Client: The target is an MbcA/ParS/Xre antitoxin family protein from Pseudomonadaceae, possibly just one domain. Its largely helical site mixes greasy side chains with charges and hydroxyls. How does an antibody Fv cover the former without stranding the latter away from water?

Target: MPESGVAEHLEQVEALAIEVFGSRATALAWLASPNFALDGRTPHSLCTTILGALQVRRLLRSIEYGGVL

Starting Fv: VH: QVQLVQSGAEVKKPGASVKVSCKASGYIFTKSSIHWVRQAPGQGLEYMGWIDLLLPLLNYAQKFQGRVTMTRDTSISTVYMEVRRLRSDDTAVYYCATEKYLLPVWGQGTLVTVSS VL: DIVMTQSPSSLSASVGDRVTITCRASQNISKYLHWYQHEPGKAPKLLIYAADKLQGGVTSRFSGSGSGTDFTLTISTLQPEDFATYYCLQNYTTTFTFGGGTKVDIK

Computed backbone of the complex, before any changes:
């Protein structure tokens, strides 16, 4: 079973971020920025594993429903 | 429907600064970013950078790093774009545009003329 | 920054002609390539997004194709209202870039 889920999960994370922020520019910048909710890690750095990508998706869902900006 | 309204035309001398405003009307606290594009006389569109309306995120095109500052006042849904140390080749119409990744809505443009 | 090379820089054509405009990116930008129509004194108008998808309200005379580095805008049957300048735009990275533009003039 390929870790091919990593590349696909990153694409899904990017798509979700664009939907949440309404801007591809903002989404990409957010993914590359250190985030205190991720212990100072960048969301992009977590997307090197499937579990990390799922953590980022959960954070994005939280922001979508009125959570942390 | 979202509209972007920009401040009026300006005439500046070389070495001065100009600050152009762009107010989003028709919505409050919308998810979006504001992008700045200029067009000098007889030239094509030139991308300058963007600032997000809510998040502390922005970016400048490499050509404008160090000379351009973008700021915002979220209470009035307004962004500002300042160009410092103006030169005659900064004469252009400056546009703001809102993004849902596609720049579907543009302001009316602000002519900035830099002349002695 | 990604460089977008657009060609031709200008062309002359008659009503009814098929017009083809190309844009090449300095790196792979997947499908993050969009086409705008620009008339002097007006804001740019989005025609095609994501390389090949027609924007709502835009006539089907416009079509786009390509991915990666090479992209094409086609106007199947040129009309009087199509005489304008056309730009490609990439938003693959956080710094967008426009092509140099293609002015389509009436012959």

Consultant: By supplying polar partners wherever it displaces water from such groups. All structures and outcomes here come from a prediction model rather than measurement, so real binding may differ. Numbering is sequential along each chain.

Client: What happens in round one, with heavy-chain Y101L and light-chain N91T?

Consultant: The pair scores below the starting design, which remains the current lead. Heavy-chain Y101 only grazes target G22, and light-chain N91 hydrogen-bonds to target R24 through its backbone. Threonine keeps that backbone, but the variant has no reliable pose to show whether the bond survives.

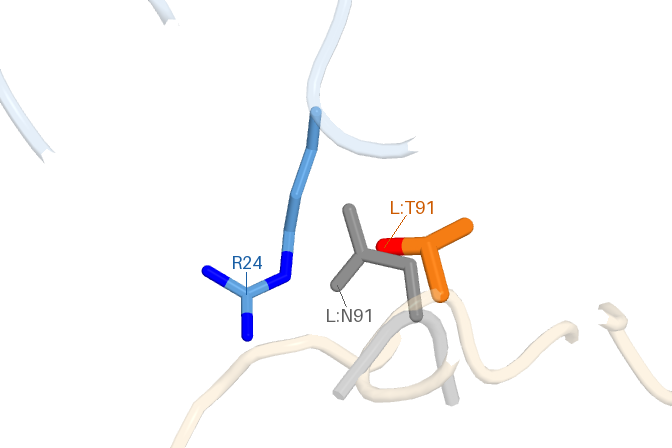
Light-chain N91T near target R24, with the old side chain gray, the new one orange and target residues blue. In every panel, a dashed line is a polar contact in that particular model; the description keeps to bonds found in a majority of the models.

Client: Next, heavy-chain E99T with light-chain T94S?

Consultant: A large predicted loss. Heavy-chain E99 hydrogen-bonds to target S23 and the backbone of R24, while light-chain T94 rests against target L28. The new placement is uncertain, but threonine may lack glutamate's reach and charge, and serine gives up a methyl group.

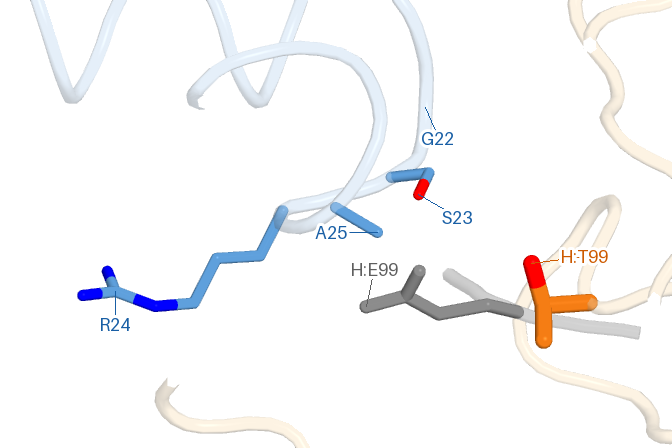
Heavy-chain E99T with target G22, S23, R24 and A25.

Client: And heavy-chain W50E/Y101H?

Consultant: Predicted binding is much weaker. Heavy-chain W50 covers target A25, T26 and A29, where a carboxylate would probably be a poor substitute for a broad ring. The model cannot settle on a complex, and Y101H may contribute too.

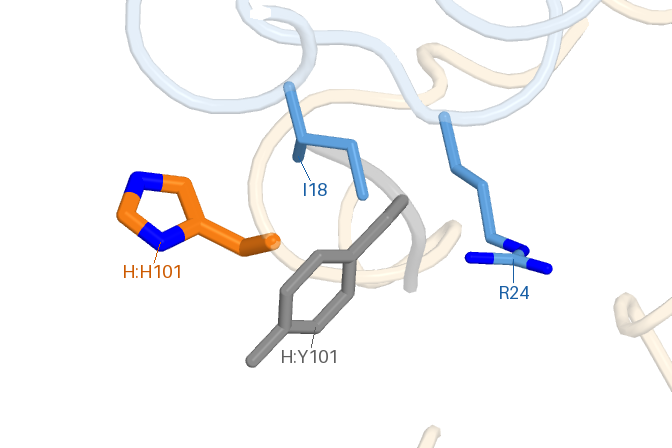
Heavy-chain Y101H overlaid on the earlier pose, with target I18 and R24.

Client: What about heavy-chain D52E/L57F/E99Y with light-chain N91D?

Consultant: It scores below the current lead. Heavy-chain D52 hydrogen-bonds to target T26, and heavy-chain L57 lies against target A29 and W30. Lengthening the aspartate or removing the E99 carboxylate could upset the polar contacts, but with no dependable pose, no single edit can be blamed.

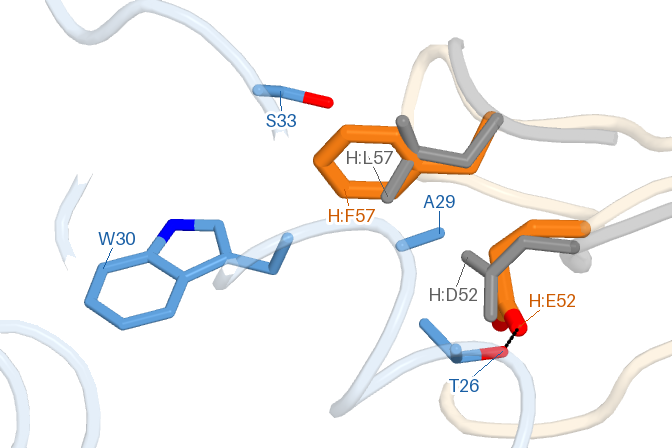
Heavy-chain L57F/D52E with target T26, A29, W30 and S33.

Client: How does heavy-chain D52K/L57N fare?

Consultant: It is expected to be a far weaker binder. Lysine's side chain cannot accept a hydrogen bond from target T26 as aspartate's can, and asparagine offers target W30 less nonpolar surface than leucine. Both explanations are inferences, since the docking is unresolved.

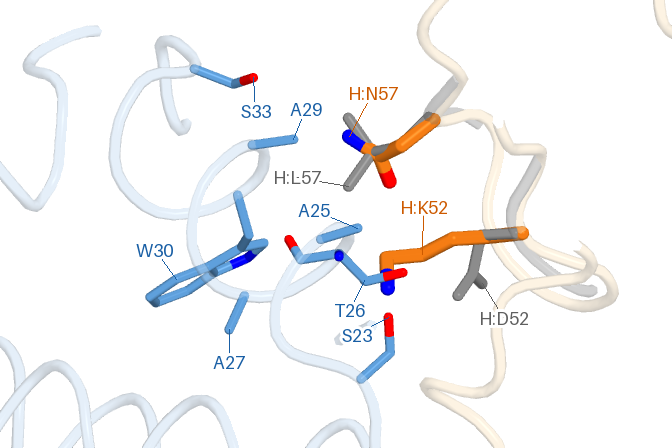
Heavy-chain L57N/D52K overlaid on the earlier pose, with target T26, A29, W30 and neighbors.

Client: Then heavy-chain W50T/K100T?

Consultant: This is predicted to diminish binding sharply. Heavy-chain K100 only brushes target G22, so suspicion falls more on W50T, as threonine seems too small to span target A25 and A29. No trustworthy structure emerges to check that.

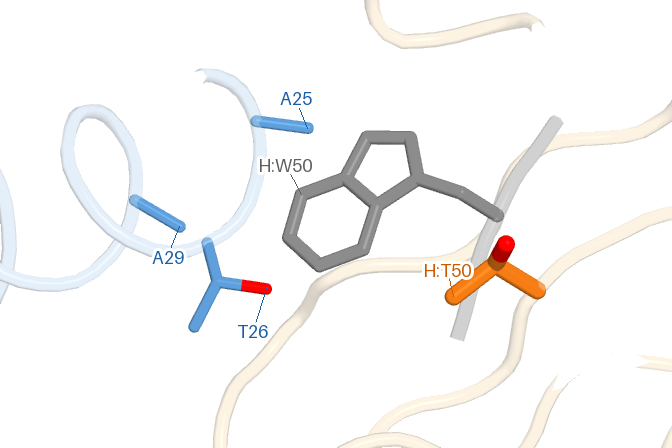
Heavy-chain W50T with target A25, T26 and A29.

Client: Suppose we take heavy-chain L57E/Y101M with light-chain Y32A/F96H.

Consultant: That scores far below the current lead. Light-chain Y32 lies along target R24 and hydrogen-bonds to it, neither of which alanine is equipped to do. Light-chain F96, against target A25, and heavy-chain L57 both turn polar. Any of these could explain why no convincing complex forms in the model.

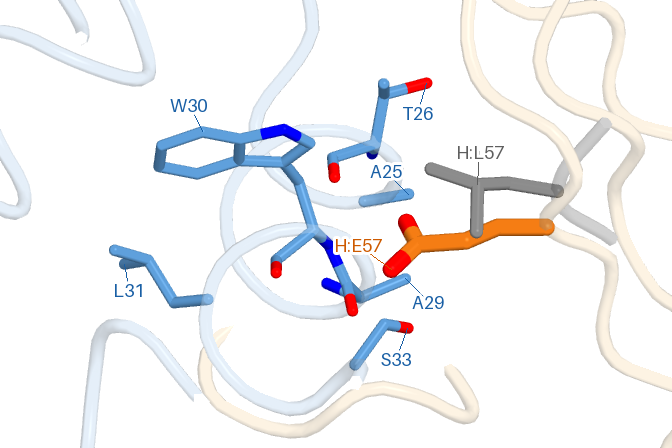
Heavy-chain L57E overlaid on the earlier pose, with target A29, W30 and neighbors.

Client: What of heavy-chain Y101W with light-chain Y92V?

Consultant: Predicted binding is far weaker. The contacts explain little, because heavy-chain Y101 is peripheral and light-chain Y92 bonds to target R24 through its backbone. Crowding or altered loop shape is possible, but the variant cannot be placed with confidence.

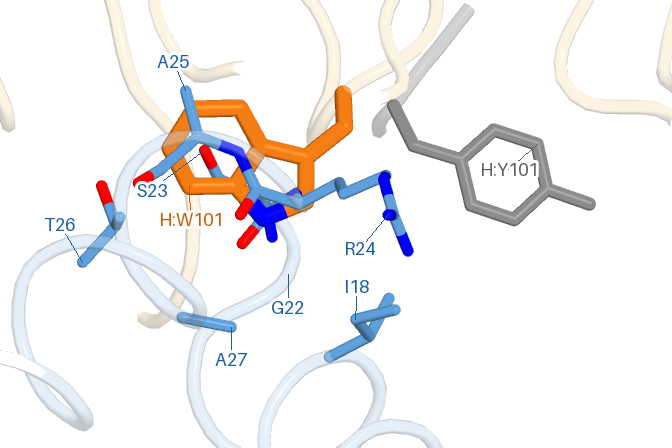
Heavy-chain Y101W overlaid on the earlier pose, with target I18 and G22 through A27.

Client: And heavy-chain S32A with light-chain Y32H/Y92H/T94D?

Consultant: The predicted loss is large, and the pose is in doubt. Heavy-chain S32 scarcely reaches target F21. The light-chain edits alter both tyrosines that hold target R24 and introduce a charge where T94 meets target L28, which plausibly matters more.

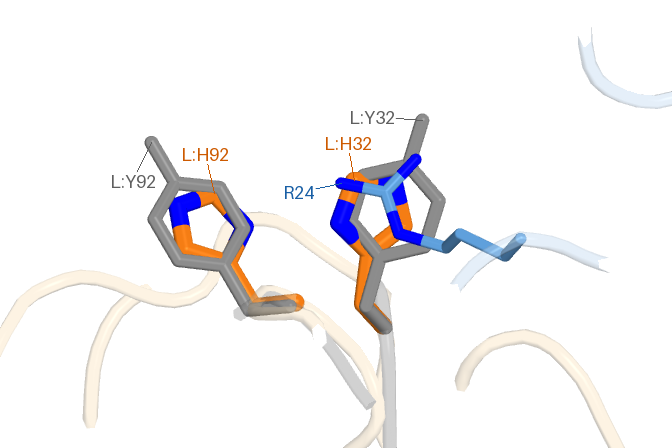
Light-chain Y32H/Y92H overlaid on the earlier pose, with target R24.

Client: Now heavy-chain W50Y/K100L with light-chain T94I/F96L?

Consultant: They score well below the current lead, by a large margin. Heavy-chain W50 and light-chain F96 both meet target A25, and light-chain T94 meets target L28. The replacements keep nonpolar surface, so shape may be at fault, though without a firm pose the cause stays open.

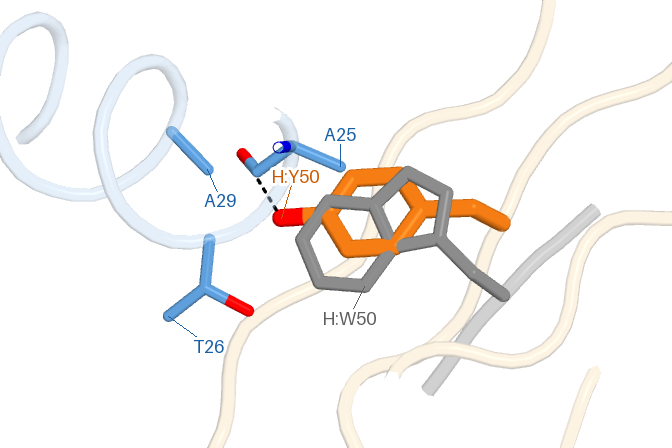
Heavy-chain W50Y with target A25, T26 and A29.

Client: What comes of heavy-chain S33G/L57H with light-chain N91D/F96H?

Consultant: A much weaker binder is expected. Glycine removes the hydroxyl that bonds heavy-chain S33 to target S23, and histidines replace nonpolar side chains facing target A25, A29 and W30. The added polarity may be unwelcome, but the model offers no clear arrangement.

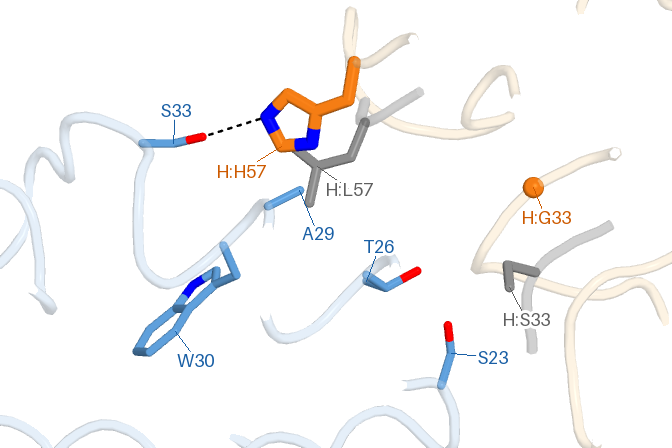
Heavy-chain L57H/S33G with target S23, T26, A29, W30 and S33.

Client: How about heavy-chain K31E/L57I/E99L with light-chain N91M?

Consultant: This is predicted to diminish binding greatly. Heavy-chain K31 only skims target V20, F21 and G22, and L57I stays nonpolar. E99L is the likelier problem, since leucine's side chain cannot hydrogen-bond to target S23 or R24, although the new contacts are unknown.

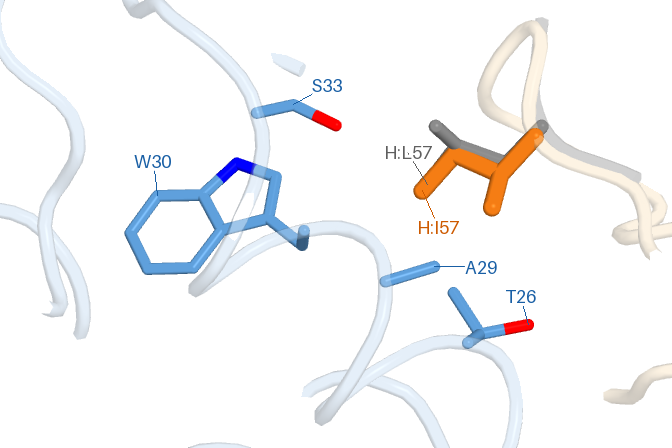
Heavy-chain L57I overlaid on the earlier pose, with target T26, A29, W30 and S33.

Client: And heavy-chain S32D/D52Y/E99L with light-chain Y92M?

Consultant: Again a large predicted loss, with no secure placement. The heavy chain gives up both carboxylates that bond to the target, at T26 and around S23. The new aspartate probably cannot stand in for them from a position beside target F21.

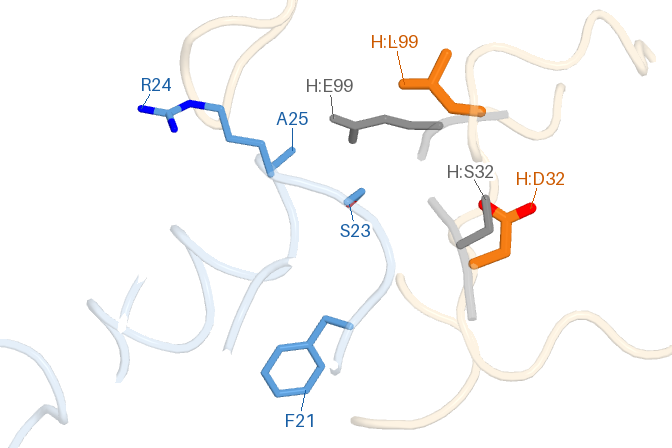
Heavy-chain E99L/S32D with target F21, S23, R24 and A25.

Client: What does heavy-chain K31L with light-chain Y32N do?

Consultant: It scores far below the current lead, still the starting design. Since heavy-chain K31 makes only glancing contact, I suspect the missing light-chain tyrosine. Asparagine can hydrogen-bond but has no ring to lay along target R24. The pose is too uncertain to confirm this.

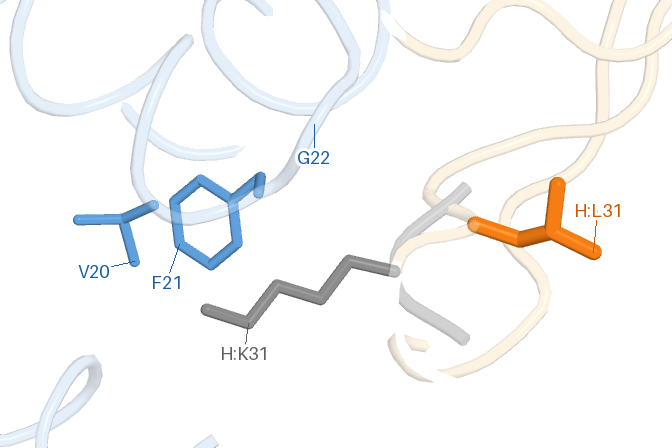
Heavy-chain K31L overlaid on the earlier pose, with target V20, F21 and G22.

Client: Next, heavy-chain S33A/L57F/L103I/P104D?

Consultant: This is predicted to boost binding, and it becomes the current lead. Heavy-chain F57 keeps leucine's contacts with target A29 and W30 and extends to T26, as a broader ring might. Heavy-chain A33 loses the hydrogen bond to target S23 and only lightly meets S23 and T26, so that bond appears dispensable here.

Heavy-chain positions 103 and 104 have no lasting target contact before or after, but could influence loop shape. L57F also featured in round four's predicted loss, so the credit belongs to the whole set.

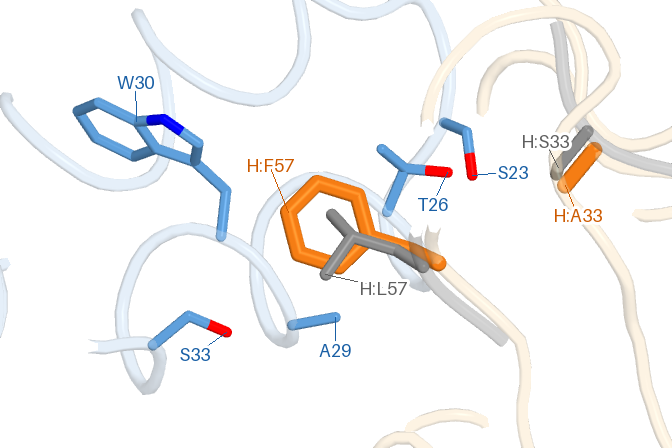
Heavy-chain L57F/S33A with target S23, T26, A29, W30 and S33.

Client: On that design, heavy-chain L54N/L102A?

Consultant: Predicted binding is stronger, so both edits carry forward into the current lead. Neither position holds a steady target contact, old or new, and light-chain T94 loses a contact with target A29. The contacts do not explain the gain, though an indirect effect on the loops is conceivable.

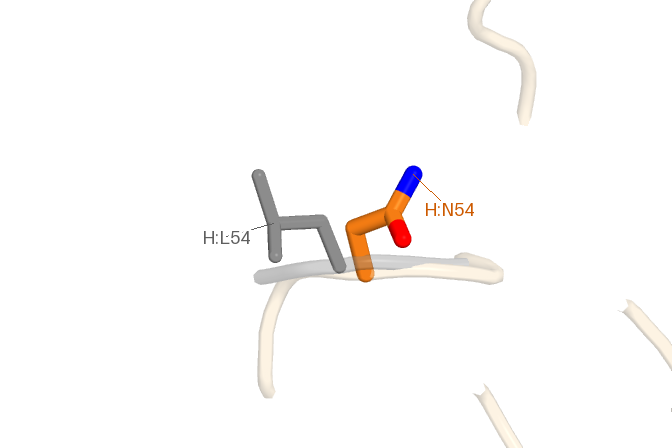
Heavy-chain L54N, with no target residue near enough to draw.

Client: And heavy-chain W50F/E99D with light-chain Y92R/F96L?

Consultant: This scores about level with the current lead, which stays. Heavy-chain F50 still covers target A25, T26 and A29. Heavy-chain D99 keeps the hydrogen bonds to target S23 and the backbone of R24 and A25, though it no longer packs against R24.

Light-chain R92 retains the backbone bond to target R24 and adds a salt bridge to target E14, but brings its positive charge close to R24. Light-chain L96 lets go of target A25, and heavy-chain K100 stops packing against target G22. These effects may cancel.

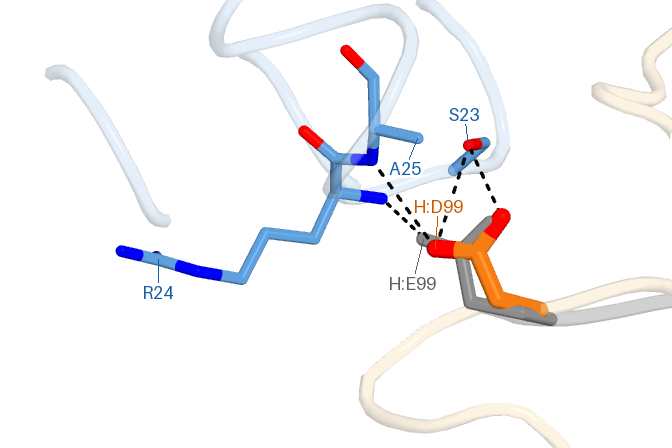
Heavy-chain E99D with target S23, R24 and A25.

Client: What about heavy-chain F57W/E99P?

Consultant: A large predicted loss, with no credible pose. Proline removes the carboxylate that engages target S23, R24 and A25, and it constrains the loop. Tryptophan might also fit poorly where phenylalanine meets target T26, A29 and W30, but the two effects cannot be separated.

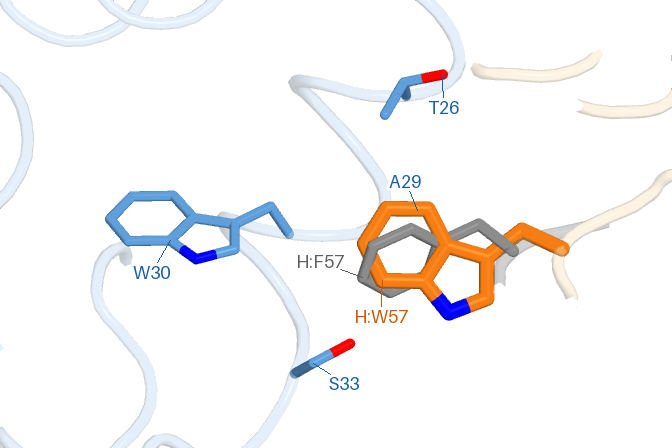
Heavy-chain F57W with target T26, A29, W30 and S33.

Client: Which design is best overall?

Consultant: The one from round sixteen, carrying heavy-chain S33A/L54N/L57F/L102A/L103I/P104D and the original light chain. It scores far above the start, and its interface is predicted with confidence.

Final Fv: VH: QVQLVQSGAEVKKPGASVKVSCKASGYIFTKSAIHWVRQAPGQGLEYMGWIDLNLPFLNYAQKFQGRVTMTRDTSISTVYMEVRRLRSDDTAVYYCATEKYAIDVWGQGTLVTVSS VL: DIVMTQSPSSLSASVGDRVTITCRASQNISKYLHWYQHEPGKAPKLLIYAADKLQGGVTSRFSGSGSGTDFTLTISTLQPEDFATYYCLQNYTTTFTFGGGTKVDIK

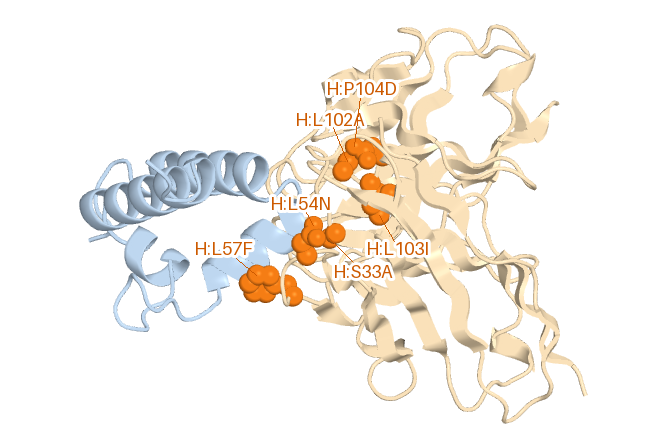
The whole final complex, with the target pale blue, the binder pale orange and side chains that differ from the start as orange spheres.

Client: So what does this target want from a binder?

Consultant: The predictions favor polar anchors beside aromatic cover, with the caveat that no edit is tested alone. The anchors are a carboxylate at heavy-chain 99, glutamate or perhaps aspartate, for target S23 and the R24 and A25 backbone, and heavy-chain D52 for target T26. The cover is tryptophan or perhaps phenylalanine at heavy-chain 50 over target A25, T26 and A29, with heavy-chain F57 reaching target W30.

Target R24 is held by the ring of light-chain Y32, which now hydrogen-bonds to target E14, and by the backbones of light-chain N91 and Y92 and heavy-chain K100. That lysine also forms a salt bridge with target E19 and joins heavy-chain Y101 against target I18. Heavy-chain L55 meets target F21, while light-chain T94 and F96 meet target L28 and A25.

The predictions argue against removing either carboxylate, replacing light-chain Y32 with something smaller, or putting small or polar side chains at heavy-chain 50 and 57.